Substitutions in a minibinder against Csl4

The target is the exosome complex component Csl4 from Pyrobaculum.

Target sequence: MKKAVVTPGEVVAYAEEFETKGAVYNTGYEYRAATLGIAAYDPKTHTAVVKPTRKPPIPQPGTVVYCQVTSKGRRAYQLRCFAVEEGRSPADMKYTITGVLPHFFSDGELGIGDYIRAKVVSTYGPPIIVSIRGPTYGAVLSRCPKCGTVLKRRGMTLNCPNCSTEVKRKLAVGYYTG

Starting binder sequence: GVEDLSPEQKQFRKDMLDLFGDMMEYHKKRIEKYKGDPEIYEQAVKAYNIYEKQAKDLIDNPTPEHMKELMDKYLNN

Predicted starting complex, target first:
């Protein structure tokens, strides 16, 4: 099996020649490395794999993370988590981690596409489980479901400046102001 | 026992059992799918066993004191 170091955006394999695993993304014709890692090729199985050079640290329980809501399931929201809070500000994670926000760990509404501030509850492998219960967690930026305009905070609710629609979300401290 | 739990504690216990069951099912599928990938397989087996242990704890230890401890851990911290 051949191995090579690859950098983000580097072509790893062509889509019609290989299946891929690991840290890769598809541009339609090409699979490209999503991160600095080791690409390995198995010609017998026509598989290319990119393994990152190190695994990102998994946030510990109690750590604050920032995620985007990617879908809403029957019992939970699915999330893409991309940053951890260090001190007073977010610090980007080197890789995104899939997260789950069970509805019973949510004390208010969220929408698909919302960016949220959440607390890590469990880290027994991907996905991580998070909660937005409590006064400081919830949406930090939401878009209008009708037009996609960034919603403005008005007290405890959100308002679309384009549609004048009122939208209910569980709001975090530091909801985007402009 | 379960008969001693408040309605809120009963609901918490049910919700946590549902969560741990969903995580067990998720990782059971990964164990089956990734038998040829030792890194994913071993992670999925470990995760499944951890969630199974947590589910058994909720089933076997349904006391008000234990539920209060878990609720403080998961809902208030």

Every structure and every change in binding described here is a computed prediction, not a measurement.

The first variant puts asparagine in place of the binder's Tyr74, which lies in helix 3 against the target's Phe105 and Val121. The predicted loss is large, so the starting design remains the parent sequence. No reliable bound structure emerges, probably because a small polar amide cannot cover these hydrophobic side chains as a ring does.

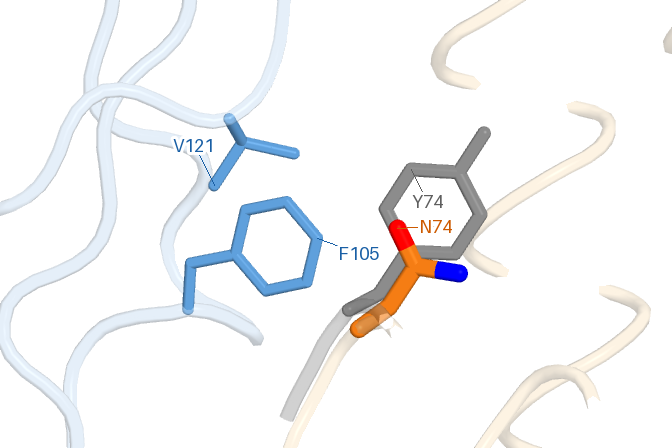
Asparagine (new, orange) in place of Tyr74 (old, gray), with target residues Phe105 and Val121 in blue. In every panel, a dashed line is a polar contact in that particular model; the text follows the consensus of the predictions, so the two can differ.

Next come arginine in place of Leu19 and aspartate in place of Glu39. Leu19, in helix 1, contacts the target's Pro102, Phe104 and Ile129; Glu39, in helix 2, has no lasting target partner. Predicted affinity is far lower, and both are discarded. The binding geometry becomes uncertain. A charge in a nonpolar patch is the likelier cause, though the substitutions are not separated.

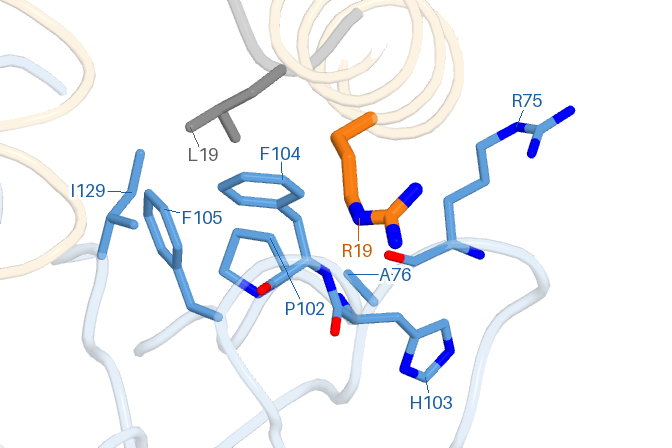
Arginine in place of Leu19, among target residues including Pro102, Phe104 and Ile129.

In helix 2, glutamate in place of Gln43 accompanies leucine in place of Ala47. Both old residues graze the target's Tyr124, and Gln43 also brushes Gly125 and Pro126. The pair is predicted to weaken binding and is dropped. Leu47 rests against target Tyr124 and Gly125, while Glu43 only skims Pro126. These contacts do not explain the loss, but added packing evidently need not help.

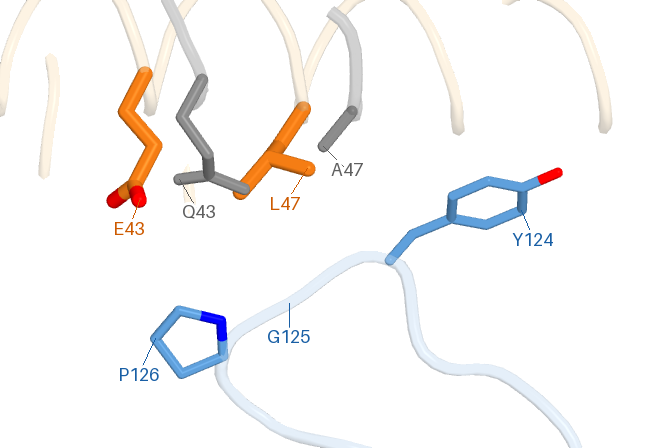
Leucine in place of Ala47 and glutamate in place of Gln43, beside target Tyr124, Gly125 and Pro126.

Asparagine in place of Asp15 alters a helix 1 residue lying against the target's Phe104. This brings a predicted gain, and Asn15 enters the parent sequence. The contact is unchanged, so the benefit may come from removing a charge that is costly to shield from water beside an aromatic ring.

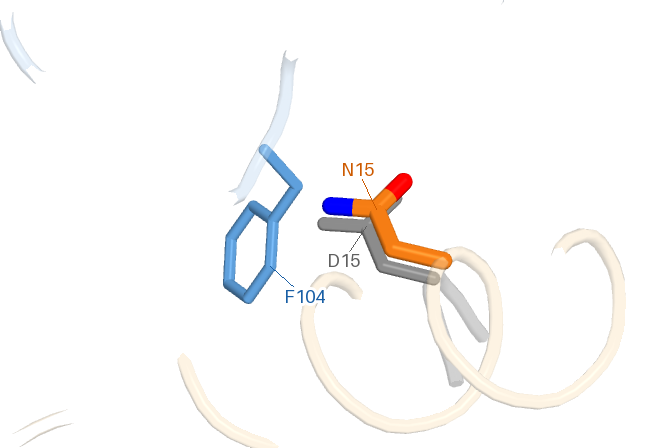
Asparagine in place of Asp15, beside target Phe104.

Another variant has glutamate in place of Asp18, a helix 1 neighbor of the target's Arg75, and leucine in place of Tyr74, which covers target Phe105 and Val121. Predicted affinity falls sharply, and the parent stands. The complex cannot be modelled with confidence. If position 74 is responsible, hydrophobicity alone may not replace tyrosine's shape.

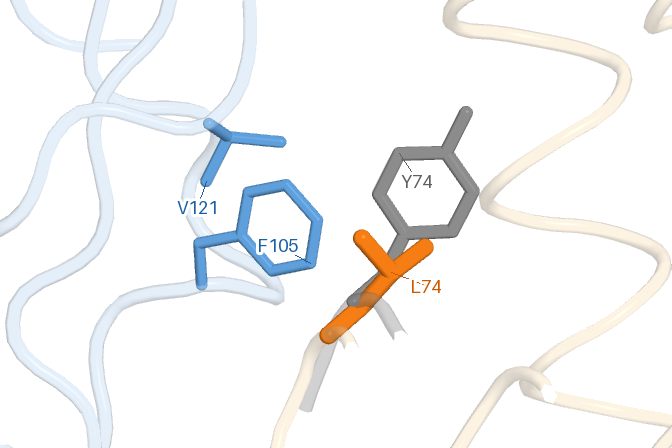
Leucine in place of Tyr74, with target Phe105 and Val121.

Valine in place of Asn77 changes the binder's terminal residue, which has a backbone hydrogen bond with the target's Lys119. Predicted binding is about the same, and Asn77 stays. Val77 lacks that bond and only brushes target Arg133, while binder Gln43 loses its packing against target Gly125. Neither interaction appears essential.

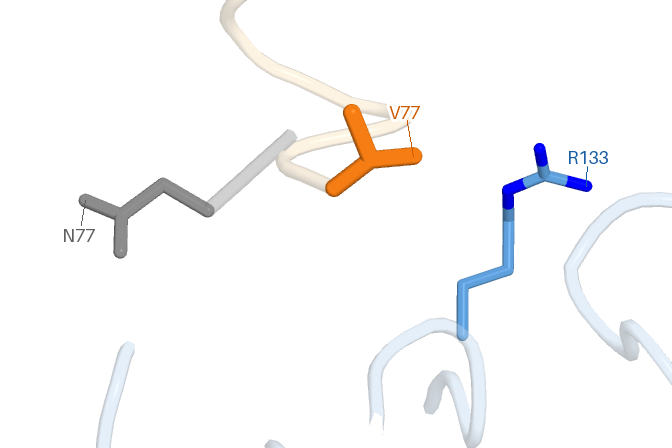
Valine in place of Asn77 near target Arg133, with the old binder superimposed on the new pose.

Tryptophan in place of Met23 changes where helix 1 meets the target's Pro127 and Ile129. It is predicted to weaken binding greatly and is set aside. No convincing complex results; the rigid double ring is probably too bulky for a space that flexible methionine fits.

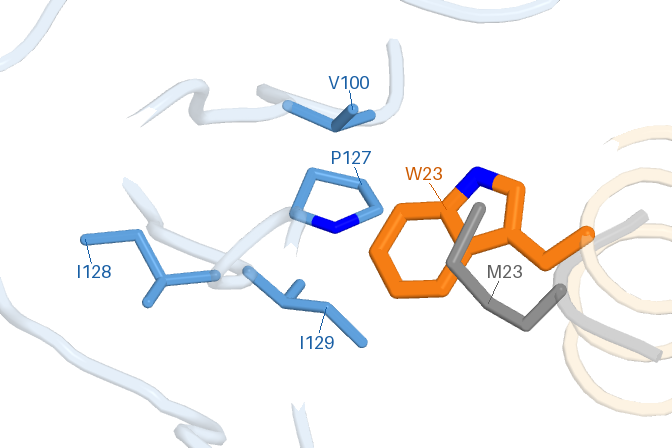
Tryptophan in place of Met23, with target Val100, Pro127, Ile128 and Ile129.

Tyrosine in place of Leu19 follows, at a site touching the target's Pro102 and Ile129 in the current parent. The result is a large predicted loss, so leucine stays. The binder's placement is unresolved. Like arginine, tyrosine is longer and more polar than leucine, suggesting a snug, nonpolar site.

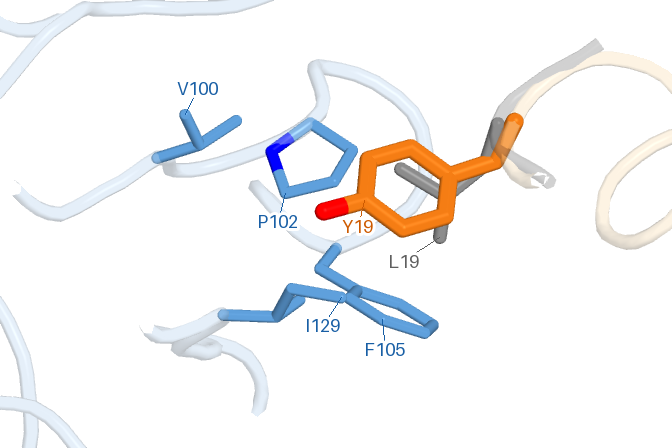
Tyrosine in place of Leu19, with target Val100, Pro102, Phe105 and Ile129.

Tyrosine in place of Leu19 is then paired with methionine in place of Gln43, which leans on the target's Gly125. Predicted affinity is again far below the parent's, and neither is kept. There is no dependable structure, and methionine evidently does not offset a substitution that is damaging alone.

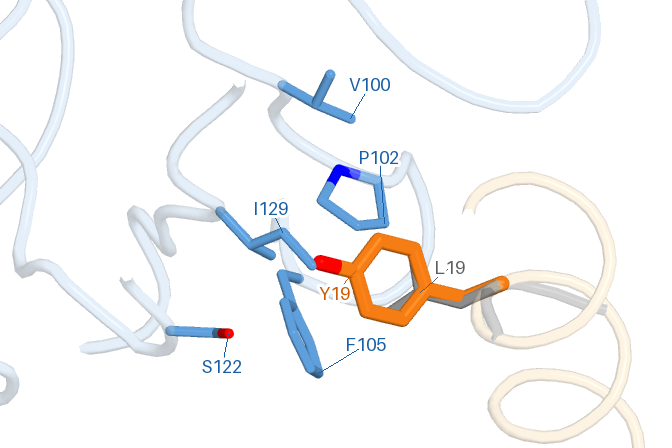
Tyrosine in place of Leu19, superimposed on the earlier design's pose, with target residues including Pro102 and Ile129.

Glutamine in place of His27 changes a helix 1 residue in faint contact with the target's Tyr124, Pro126 and Pro127. It is predicted to strengthen binding and joins Asn15 in the parent sequence. Gln27 hydrogen bonds to the backbone of target Pro126, and binder Arg30 settles against that proline, although binder Gln43 loses its packing on target Gly125. The flexible amide plausibly reaches a carbonyl that histidine's ring cannot.

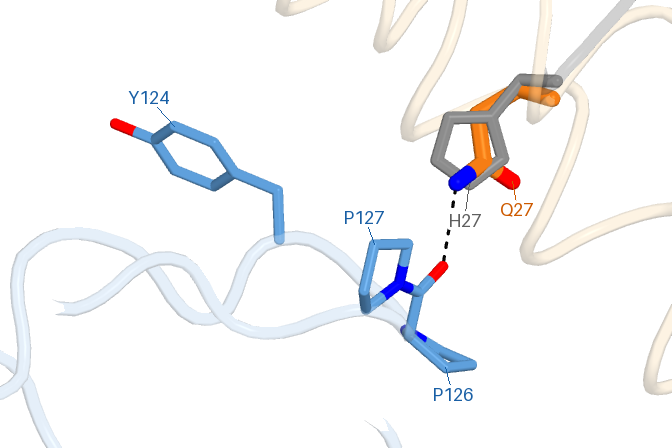
Glutamine in place of His27, with target Tyr124, Pro126 and Pro127.

Glutamate in place of Asp18, beside the target's Arg75, now appears alone. Predicted affinity is essentially unchanged, and the parent keeps aspartate. The longer acid makes the same contact, which points to Leu74 as the likely source of the earlier paired loss.

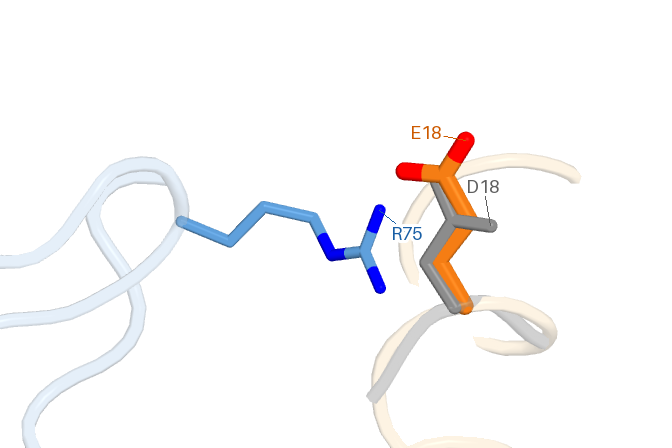
Glutamate in place of Asp18, beside target Arg75.

The next variant has phenylalanine in place of Met16, which reaches from helix 1 to the target's Phe104 and Phe105. Predicted affinity is lower, so methionine remains. Phe16 touches both rings, but elsewhere binder Leu19 parts from target Phe105, binder Arg30 leaves target Pro126, and binder Tyr51 loses its hydrogen bond to target Ser122. The stiffer side chain may shift how the whole binder sits.

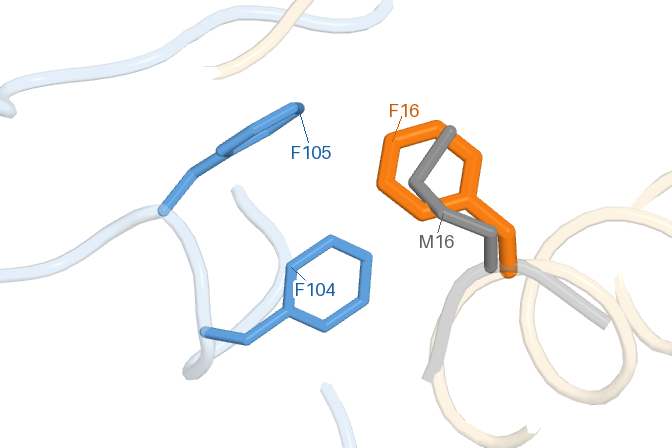
Phenylalanine in place of Met16, with target Phe104 and Phe105.

Valine in place of Gln54 comes with glutamate in place of Asn76. Gln54, in helix 2, lightly touches the target's Tyr124, while Asn76, in helix 3, makes no consistent contact. A large predicted loss leaves the parent as it is. No trustworthy arrangement is found, and the old contacts offer little explanation. Valine's poor fit in helices or the added charge could contribute.

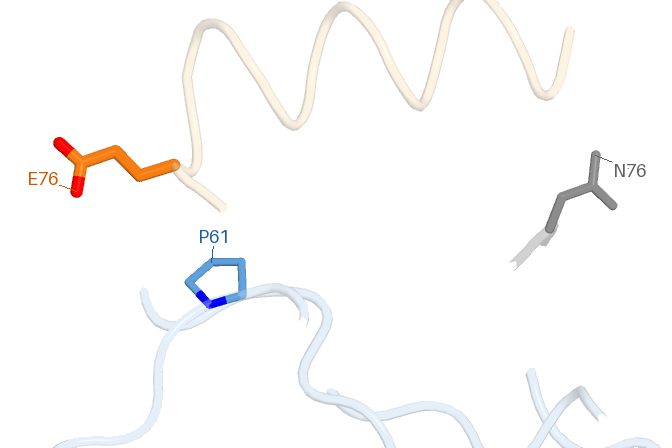
Glutamate in place of Asn76, superimposed on the earlier design's pose, near target Pro61.

Threonine in place of Ala47 is combined with lysine in place of Pro64. Ala47 just reaches the target's Tyr124; Pro64, in helix 3, has no regular target contact. Predicted affinity is higher, and both enter the parent sequence. Thr47 lies against target Tyr124 and hydrogen bonds to its backbone, something the earlier leucine's side chain could not do. That bond is a plausible cause, but Lys64, though still off the interface, might help through the fold, and neither is tested alone.

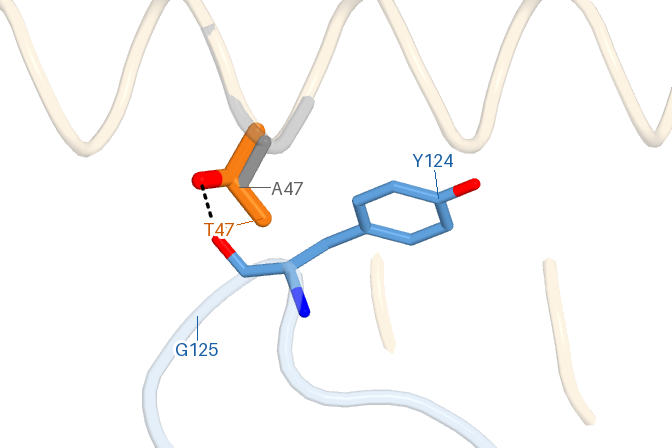
Threonine in place of Ala47, with target Tyr124 and Gly125.

Glutamate in place of Asp57 lengthens a helix 2 side chain that does not engage the target. Predicted binding holds level, and the substitution is not adopted. Glu57 likewise finds no partner and keeps the same charge, which probably explains the indifference.

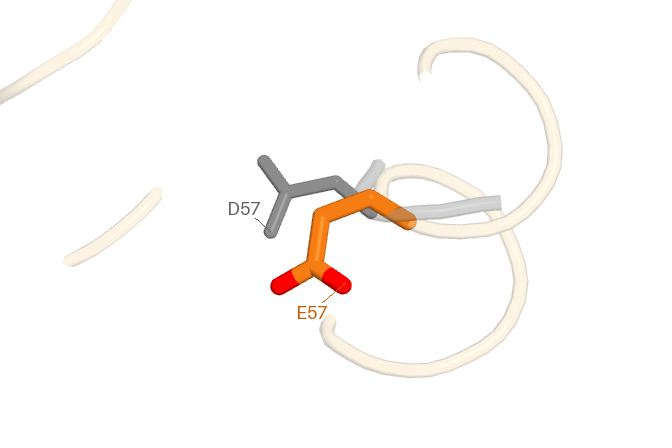
Glutamate in place of Asp57, with no target residue near enough to draw.

Methionine in place of Ile50 alters another helix 2 contact with the target's Tyr124. This is predicted to weaken binding, and isoleucine is retained. Met50 still meets that tyrosine, and binder Gln54 even gains a hydrogen bond to it, so the contacts do not account for the loss. Ordering a more flexible side chain may carry a cost.

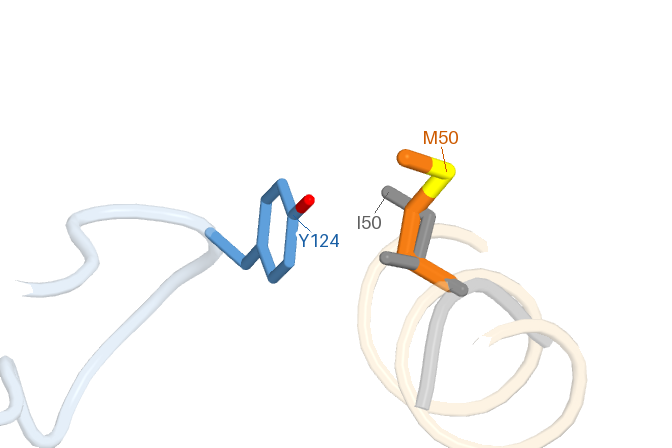
Methionine in place of Ile50, beside target Tyr124.

Glutamate in place of Asp18, against the target's Arg75, recurs in the updated parent. Once more there is no appreciable predicted change, and aspartate stays. The contact persists, suggesting that either acid's length is tolerated.

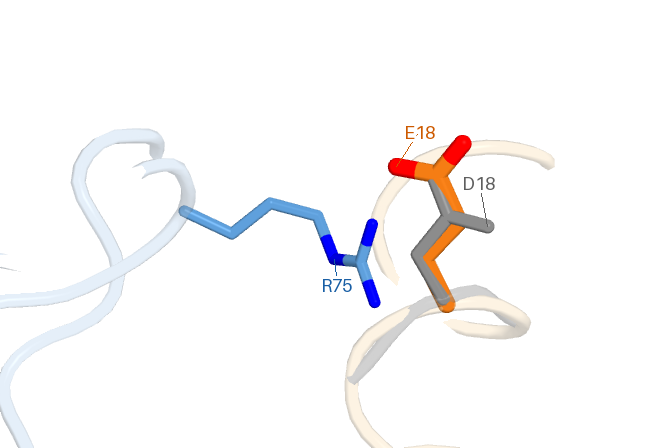
Glutamate in place of Asp18, with target Arg75.

Leucine in place of Tyr51 is paired with tryptophan in place of Tyr74. From helix 2, Tyr51 hydrogen bonds to the target's Ser122 and contacts its Tyr124 and Ile129; Tyr74 covers target Phe105 and Val121. The predicted loss is large, and both are rejected. No clear binding mode remains. Leucine lacks the bonding hydroxyl and tryptophan may be too large, but their effects cannot be separated.

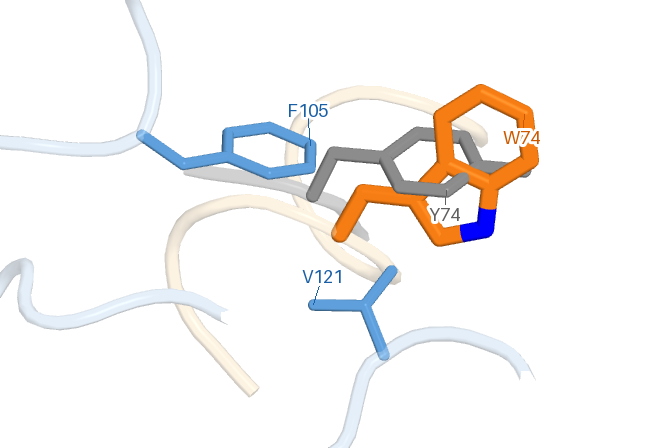
Tryptophan in place of Tyr74, with target Phe105 and Val121.

The best design carries Asn15, Gln27, Thr47 and Lys64. Its predicted binding is far stronger than the starting design's, and its interface is modelled with confidence.

Final binder sequence: GVEDLSPEQKQFRKNMLDLFGDMMEYQKKRIEKYKGDPEIYEQAVKTYNIYEKQAKDLIDNPTKEHMKELMDKYLNN

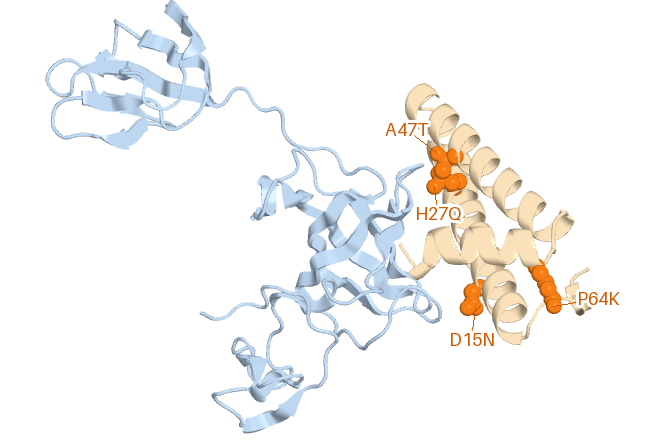
The final complex, with the target pale blue, the binder pale orange and side chains that differ from the start as orange spheres.

Against this target, the predictions favor closely fitted nonpolar side chains at the center of the interface. The binder's Met16, Leu19 and Met23 cover the target's Val100, Pro102, Phe104, Phe105, Pro127 and Ile129, and binder Tyr74 and Leu75 extend the cover over Phe105. Tyrosine is preferred at 74 and, on less direct evidence, at 51, with isoleucine at 50.

Around this center, the predictions favor neutral polar residues: asparagine at 15 beside target Phe104, and glutamine at 27 and probably threonine at 47 to bond with the target's loop backbone at Pro126 and Tyr124. Near target Arg75, either acid serves at binder position 18, while binder Asp22 forms a salt bridge that no variant tests. The changes to avoid are bulkier rings at 16, 19 and 23, polar or charged groups at 19, and removal of the ring at 74.